Side-chain swaps in a minibinder against a Weissella nicotinamidase

The binder covered a largely helical patch on the nicotinamidase from Weissella, where hydrophobic side chains lay beside polar and positively charged ones. The binder was a 74-residue miniprotein that met this surface with its first and third helices. All structures were computed, and every statement about binding came from a prediction of interface quality, not from a measurement.

Target sequence, possibly a single domain of the enzyme: MPKKMLILIDFQNDFIDGSLGTPEAQQIIPAVLKKLSEYSKDERIATMDTHGENYLSTQEGKYLPVIHTQYKSHGWEIYPAAQVGFKYIIEKSTFGSIELAQLLLNEKVEEVELIGLDSDICVISNAILIKNIAPEIKVMVSAHATAGTTPQKHENVLEVLKTLQVDIID

Starting binder sequence: QRTREEEAEDKRRFNRALELFARLMNDPRGPNAPEEEAEFYRLLRALADNPRYAEMVREMYDIYESTVPAKRAQ

The predicted pose of the binder on its target:
Amino acid sequence: MPKKMLILIDFQNDFIDGSLGTPEAQQIIPAVLKKLSEYSKDERIATMDTHGENYLSTQEGKYLPVIHTQYKSHGWEIYPAAQVGFKYIIEKSTFGSIELAQLLLNEKVEEVELIGLDSDICVISNAILIKNIAPEIKVMVSAHATAGTTPQKHENVLEVLKTLQVDIID
Amino acid sequence: QRTREEEAEDKRRFNRALELFARLMNDPRGPNAPEEEAEFYRLLRALADNPRYAEMVREMYDIYESTVPAKRAQ
Repeated sequence: MPKKMLILIDFQNDFIDGSLGTPEAQQIIPAVLKKLSEYSKDERIATMDTHGENYLSTQEGKYLPVIHTQYKSHGWEIYPAAQVGFKYIIEKSTFGSIELAQLLLNEKVEEVELIGLDSDICVISNAILIKNIAPEIKVMVSAHATAGTTPQKHENVLEVLKTLQVDIID
Repeated sequence: QRTREEEAEDKRRFNRALELFARLMNDPRGPNAPEEEAEFYRLLRALADNPRYAEMVREMYDIYESTVPAKRAQ
């Protein structure tokens, strides 16, 4: 049996029904919860977008001047129904996490399934990092347990992911 | 047309339904599963006519019925 991990990317209140919430993010909640139930706690990793008080003065804050996922705020917390237990929770202030990709390599993970938000930002960023840092890992993205910033950007990014040799499932 | 109070109550019902859905999916044989399942179905019925939630309620029901009986039998 290959060592397989589920990665829940940035499934946090601000991206679902908070300051950057979207109907598309809300619509994937049942699919995300189903995927979480298919893995044990020891097979689950979560990432958390995490910003400090100086967010608006960062490069990201200049491009997107919407305060979100402030450390310890309600918006920063993982969506309540998805708080099912994780082996690792990785905080990041960047779109992708080099730490996540290195953890997967060091843990000798063979397959990863990415779910969560946003497909066109943090999901693809982490997929690219994993492909480059741990190139022998089979990367899968659940089309129905991810959502993009718009429906069109979601569809577009799934095609880009296929070109990067990421398997689109569901 | 729903009032602000009715929408707030349906949001609370929806959040509770999601909590029970996740709990039952992860522990279908837990000691509280029969009572939680009954509450889950009642919440889904209460939400079925609210257009904000109707599609997700149907999806939760379909996923639950295709998953939990099999997990409970294992």

In the starting model, the binder's first helix lay across target I29, P30, L33, K34, S37, R44 and Y79, and its third helix met target P30, K34 and S37. Each design was built from the current lead, initially this starting sequence, and compared with it. Swapped positions always refer to the binder.

The first design swapped S to E at position 66, in the third helix, where the serine had no lasting contact with the target. Predicted binding was far stronger than for the starting sequence, and this design became the current lead. The glutamate made no lasting contact either, so the contacts did not explain the gain. Glutamate favors helices more than serine does and may have steadied the binder itself.

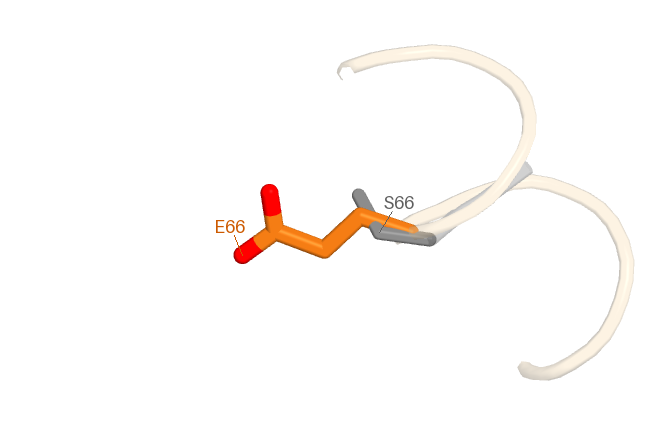
S to E at binder position 66, with the old side chain gray and the new one orange; target residues, blue in these close-ups, are too distant to be drawn here. Throughout, dashed lines are the polar contacts of just the one model drawn; a bond that most other predictions lack is treated as absent in the text.

The next design made two swaps in the first helix, N to D at position 15 and E to L at position 19. The asparagine had grazed target Y79, and the glutamate had no steady partner. The prediction was an improvement, and both swaps were carried forward. D15 still grazed Y79, while L19 made light contact with target P80 and A81. Leucine may have suited these small nonpolar residues better than a charged side chain, although neither swap was tested alone.

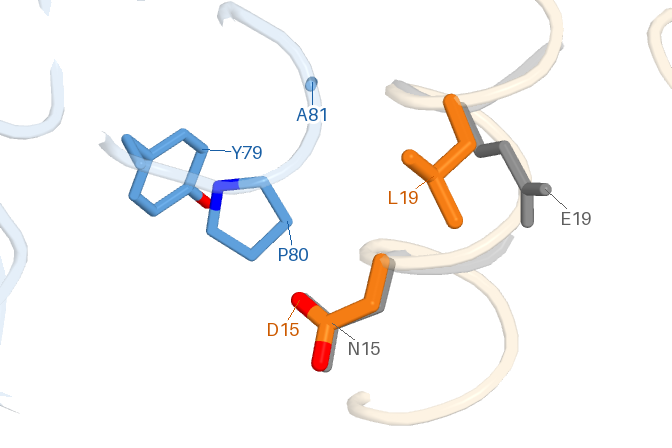
E to L at position 19 and N to D at position 15, with target Y79, P80 and A81.

L to E at position 19 was then combined with N to E at position 26. The leucine had brushed target P80 and A81, while the asparagine had rested against target S37 and V84 and hydrogen-bonded to R44. Computed against the current lead, the effect on binding was negative, and the pair was dropped. E19 brushed only A81, and E26 formed a salt bridge with R44 but left S37 and V84. The new charge pair apparently did not make up for the packing lost at the two positions.

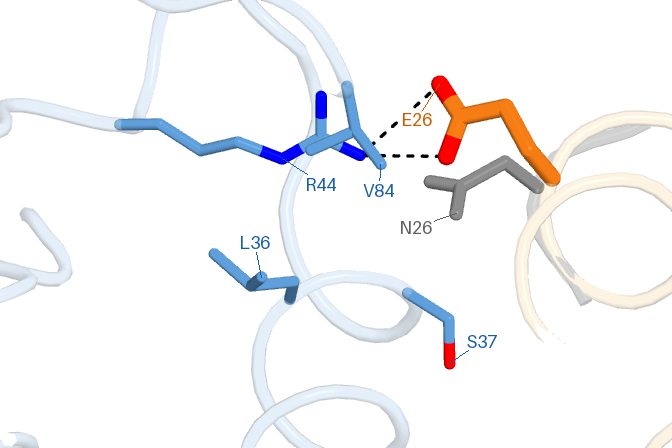
N to E at position 26, with target L36, S37, R44 and V84.

Another design swapped N to A at position 26 alone, replacing the amide that touched target S37, V84 and R44. Modelled binding was far weaker than for the current lead. Alanine held no steady contact, and binder A22 also came away from target L33. A methyl group cannot hydrogen-bond to arginine, and the result suggested that the asparagine helped seat this end of the helix.

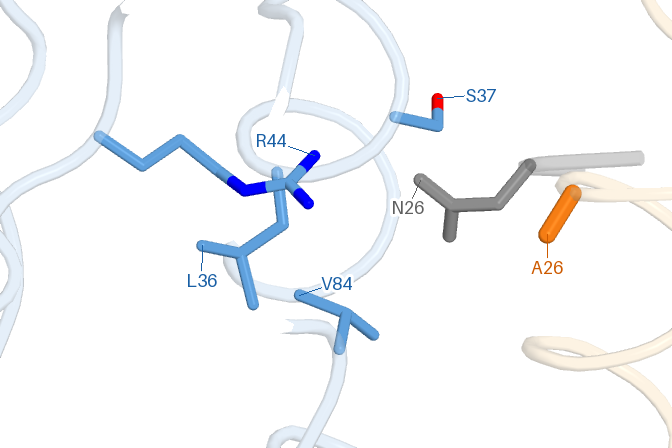
N to A at position 26, with target L36, S37, R44 and V84.

In the third helix, T was swapped to Q at position 67, where the threonine had only skimmed target K34. This was predicted to be a neutral change and was not kept. The longer glutamine packed against K34, and binder K71 moved its hydrogen bond from the backbone of target S37 to the side chain. Closer contact with K34 did not appear sufficient in itself to help.

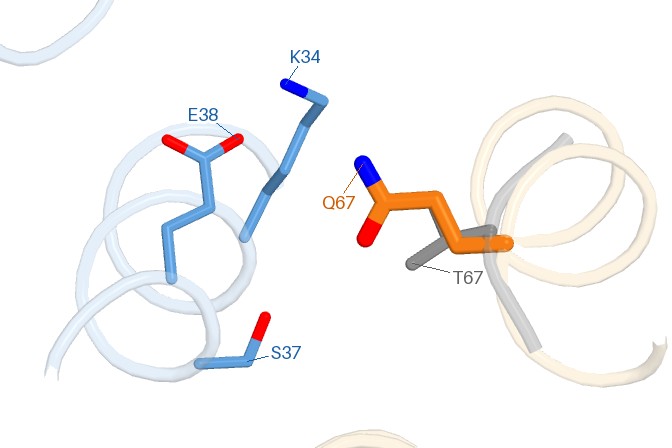
T to Q at position 67, with target K34, S37 and E38.

The following design paired L to F at position 18 with N to Q at position 26. The leucine had nestled among target I29, L33 and Y79, and the asparagine had met S37, V84 and R44. The computed effect on binding was strongly negative. The binder could not be placed with confidence, so no new contacts could be read. Both swaps enlarged side chains already in contact with the target, and either may have crowded the interface.

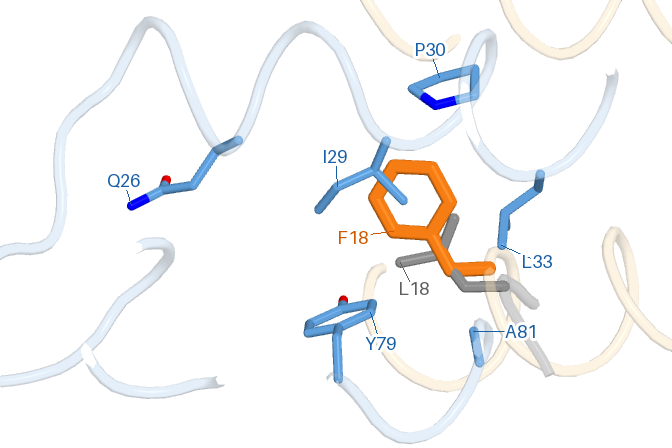
L to F at position 18, with target Q26, I29, P30, L33, Y79 and A81.

L to R at position 19 came next, together with M to V at position 25. The leucine had lightly touched target P80 and A81, and the methionine had lain against K34 and S37. Predicted binding fell far below that of the current lead. R19 grazed only A81, and V25 kept only S37. Binder K71 gained a hydrogen bond to target S37, but binder N26 lost its bond to target R44. The short, branched valine may have shifted the neighboring asparagine, though the arginine could also have been responsible.

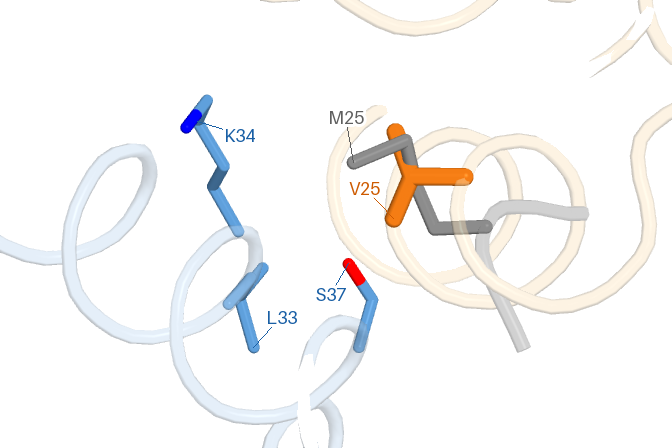
M to V at position 25, with target L33, K34 and S37.

A further design swapped L to V at position 18 and F to L at position 21. The leucine had contacted target I29, L33 and Y79, and the phenylalanine had covered P30 and L33. The prediction was a setback. V18 kept those partners and added A81, whereas L21 had no steady contact. Binder K11 formed a salt bridge with target D17 and binder F14 reached target I29, but binder N26 lost both S37 and R44. The smaller side chains may have let the helix tilt, gaining contact at one end at the expense of the other.

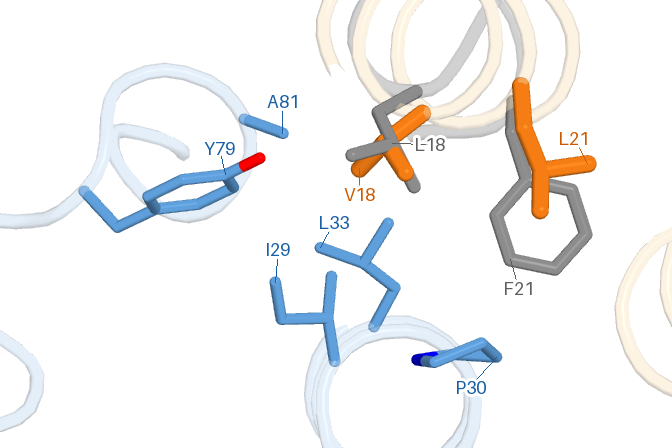
L to V at position 18 and F to L at position 21, with target I29, P30, L33, Y79 and A81.

N was next swapped to P at position 26, the residue that met target S37, V84 and R44. Relative to the current lead, the computed effect on binding was unfavorable. Proline retained only S37, and binder M25 lost its own contact with that serine. Proline has no side-chain group to bond with R44, and its ring may also have distorted the helix end.

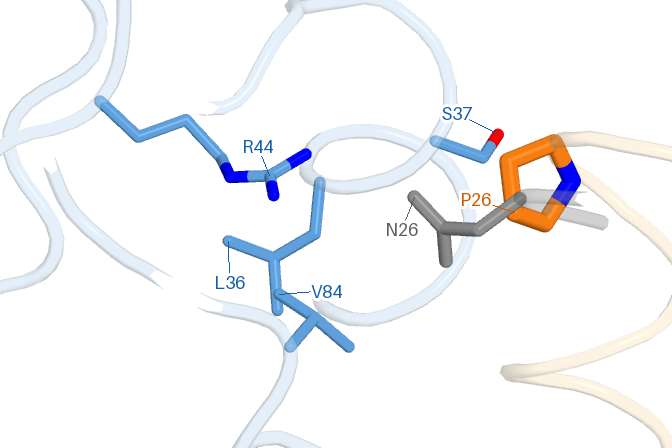
N to P at position 26, with target L36, S37, R44 and V84.

The swap of I to T at position 63 altered a third-helix residue that had bridged target P30 and K34. Binding was predicted to be weaker than for the current lead. Threonine kept K34 but no longer reached P30. A smaller, more polar side chain was probably a poorer cover for the nonpolar proline ring.

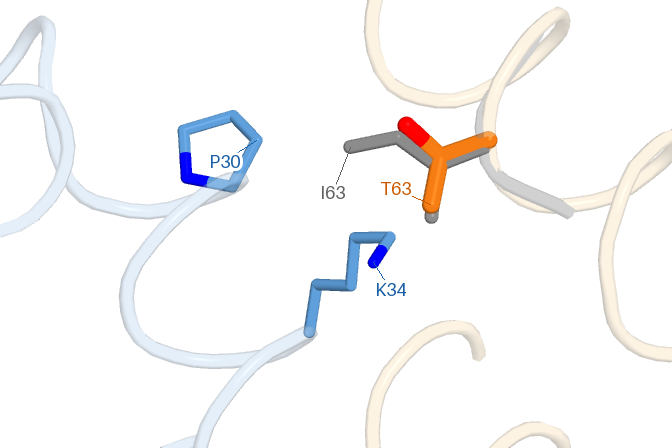
I to T at position 63, with target P30 and K34.

M to L at position 25 was then paired with T to V at position 67. The methionine had lain on target K34 and S37, and the threonine had just reached K34. The modelled result was an improvement, and this design became the current lead. L25 kept only S37, while V67 packed against K34. Valine replaces the threonine hydroxyl with a methyl group, which may have suited the hydrocarbon stem of the lysine. Glutamine had reached that lysine without predicted benefit, so nonpolar character may have mattered, or the gain may have come from L25.

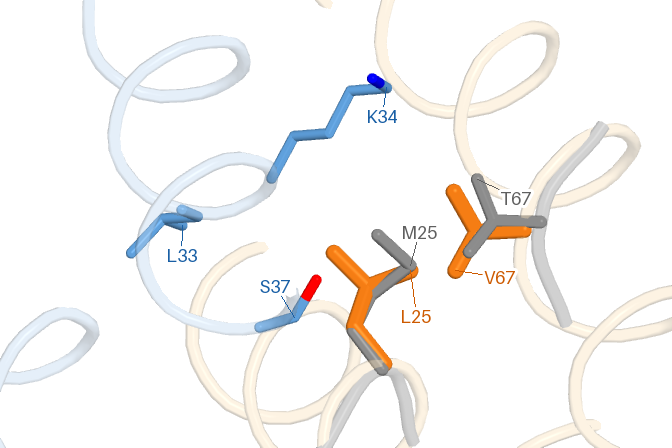
M to L at position 25 and T to V at position 67, with target L33, K34 and S37.

The next design swapped I to L at position 63 and K to E at position 71. The isoleucine had spanned target P30 and K34, and the lysine had hydrogen-bonded to the backbone of target S37. The computed effect on binding was sharply negative. L63 kept both partners, but E71 had none. Binder L18 gained target L33, and binder L25 moved from target S37 to K34. Glutamate cannot donate a hydrogen bond to a backbone carbonyl, which made position 71 the likelier cause, although it was not tested separately.

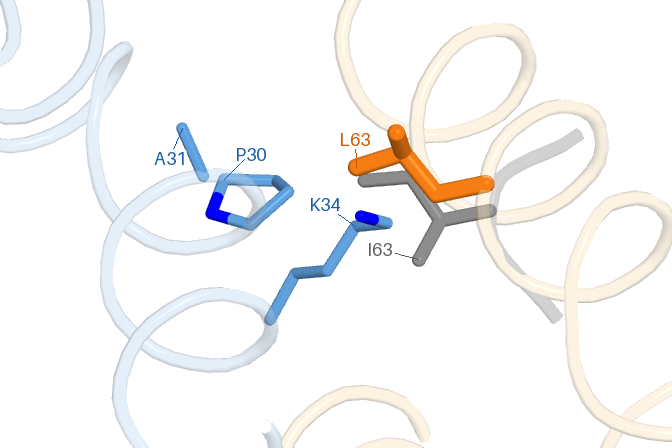
I to L at position 63, with target P30, A31 and K34.

A was then swapped to I at position 22, where the alanine had sat against target L33 and A81. Predicted binding was lower than for the current lead. I22 touched L33 and V84, and binder L18 gained target L33. However, binder N26 lost its hydrogen bond to target R44, and binder V67 left target K34. The bulkier side chain probably held the binder slightly away from those partners.

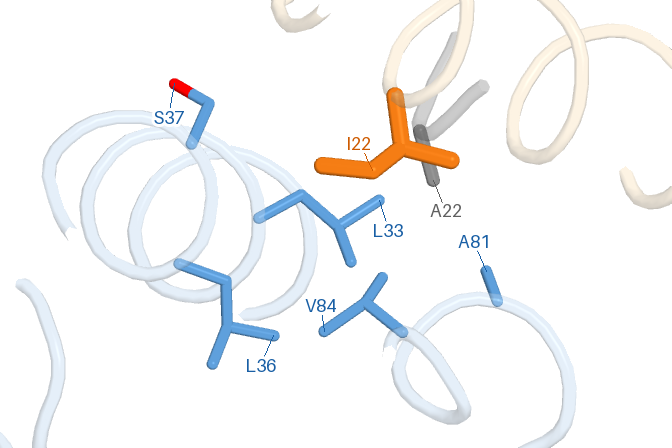
A to I at position 22, with target L33, L36, S37, A81 and V84.

Another design combined L to H at position 25 with M to W at position 56. The leucine had rested on target S37 and the methionine on P30. The prediction was a severe setback, and the model gave no reliable placement of the binder. Rigid rings may have fitted poorly where aliphatic side chains had been, but there were no contacts to show which swap mattered.

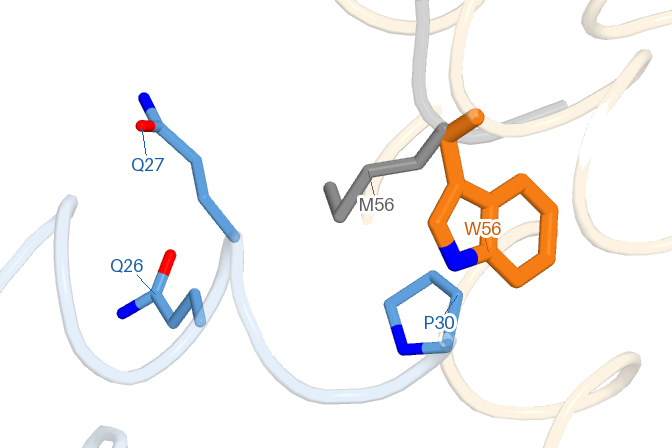
M to W at position 56, with target Q26, Q27 and P30.

N to F at position 26 replaced the asparagine that, in this lead, touched target S37 and hydrogen-bonded to R44. Computed against the current lead, the effect on binding was strongly unfavorable. The ring packed on target L36, S37, R44 and V84. Binder L25 shifted from target S37 to L33, binder M56 reached target Q26, and binder K11 formed a salt bridge with target D17. Broader contact apparently could not replace the fit and hydrogen bond of the small amide.

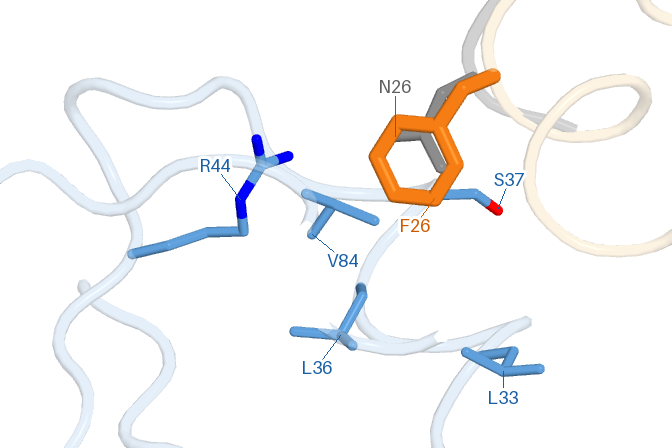
N to F at position 26, with target L33, L36, S37, R44 and V84.

F to L at position 21 was also made alone, replacing the ring that lay over target P30 and L33. Predicted binding was about level with the current lead, and the swap was not kept. L21 only grazed L33. Binder K11 formed a salt bridge with target D17, and binder D15 hydrogen-bonded to target Y79 while coming close to the like charge of D17. These changes may have balanced out. The result hinted that V18 had contributed to the earlier setback involving L21, although the lead had changed in between.

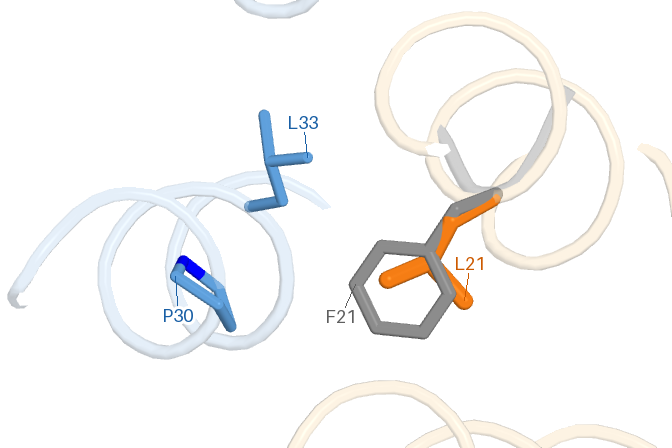
F to L at position 21, with target P30 and L33.

The best design overall carried N to D at position 15, E to L at 19, M to L at 25, S to E at 66 and T to V at 67. Its interface was modelled with confidence, and its predicted binding was far stronger than that of the starting sequence.

Final binder sequence: QRTREEEAEDKRRFDRALLLFARLLNDPRGPNAPEEEAEFYRLLRALADNPRYAEMVREMYDIYEEVVPAKRAQ

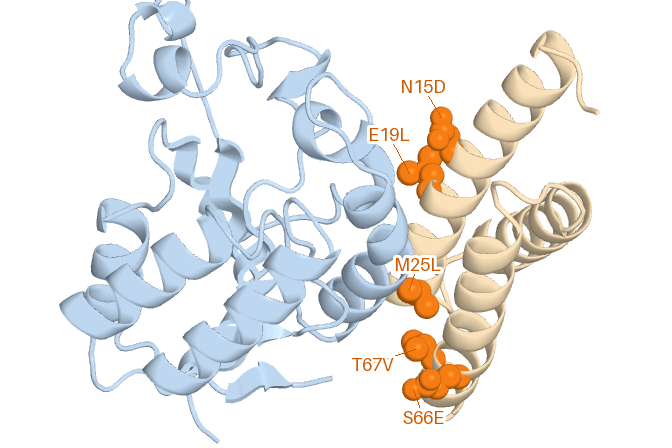
The final complex, with the target pale blue, the binder pale orange and the side chains that differ from the start shown as orange spheres.

Taken together, the predictions favored nonpolar cover of target I29, P30, L33, Y79 and the stem of K34, bordered by hydrogen bonds to S37 and R44. In the binder's first helix, this meant leucine at 18, a small alanine at 22 and, above all, asparagine at 26 facing R44, while position 21 tolerated phenylalanine or leucine. In the third helix, M56, E59, M60 and I63 surrounded target P30, with isoleucine preferred to threonine at 63, and K71 bonded to the backbone of target S37. Glutamate at 66 was favored despite making no steady contact, whereas D15, L19, L25 and V67 were supported only as pairs.

The predictions argued against replacing N26, enlarging position 22 or putting a small polar residue at 63. Less certainly, because the swaps came in pairs, they disfavored a negative charge at 71, charged residues at 19, valine at 18 or 25, and aromatic rings at 18, 25 or 56. Added contacts brought no predicted benefit in any design that lost the hydrogen bond from binder N26 to target R44.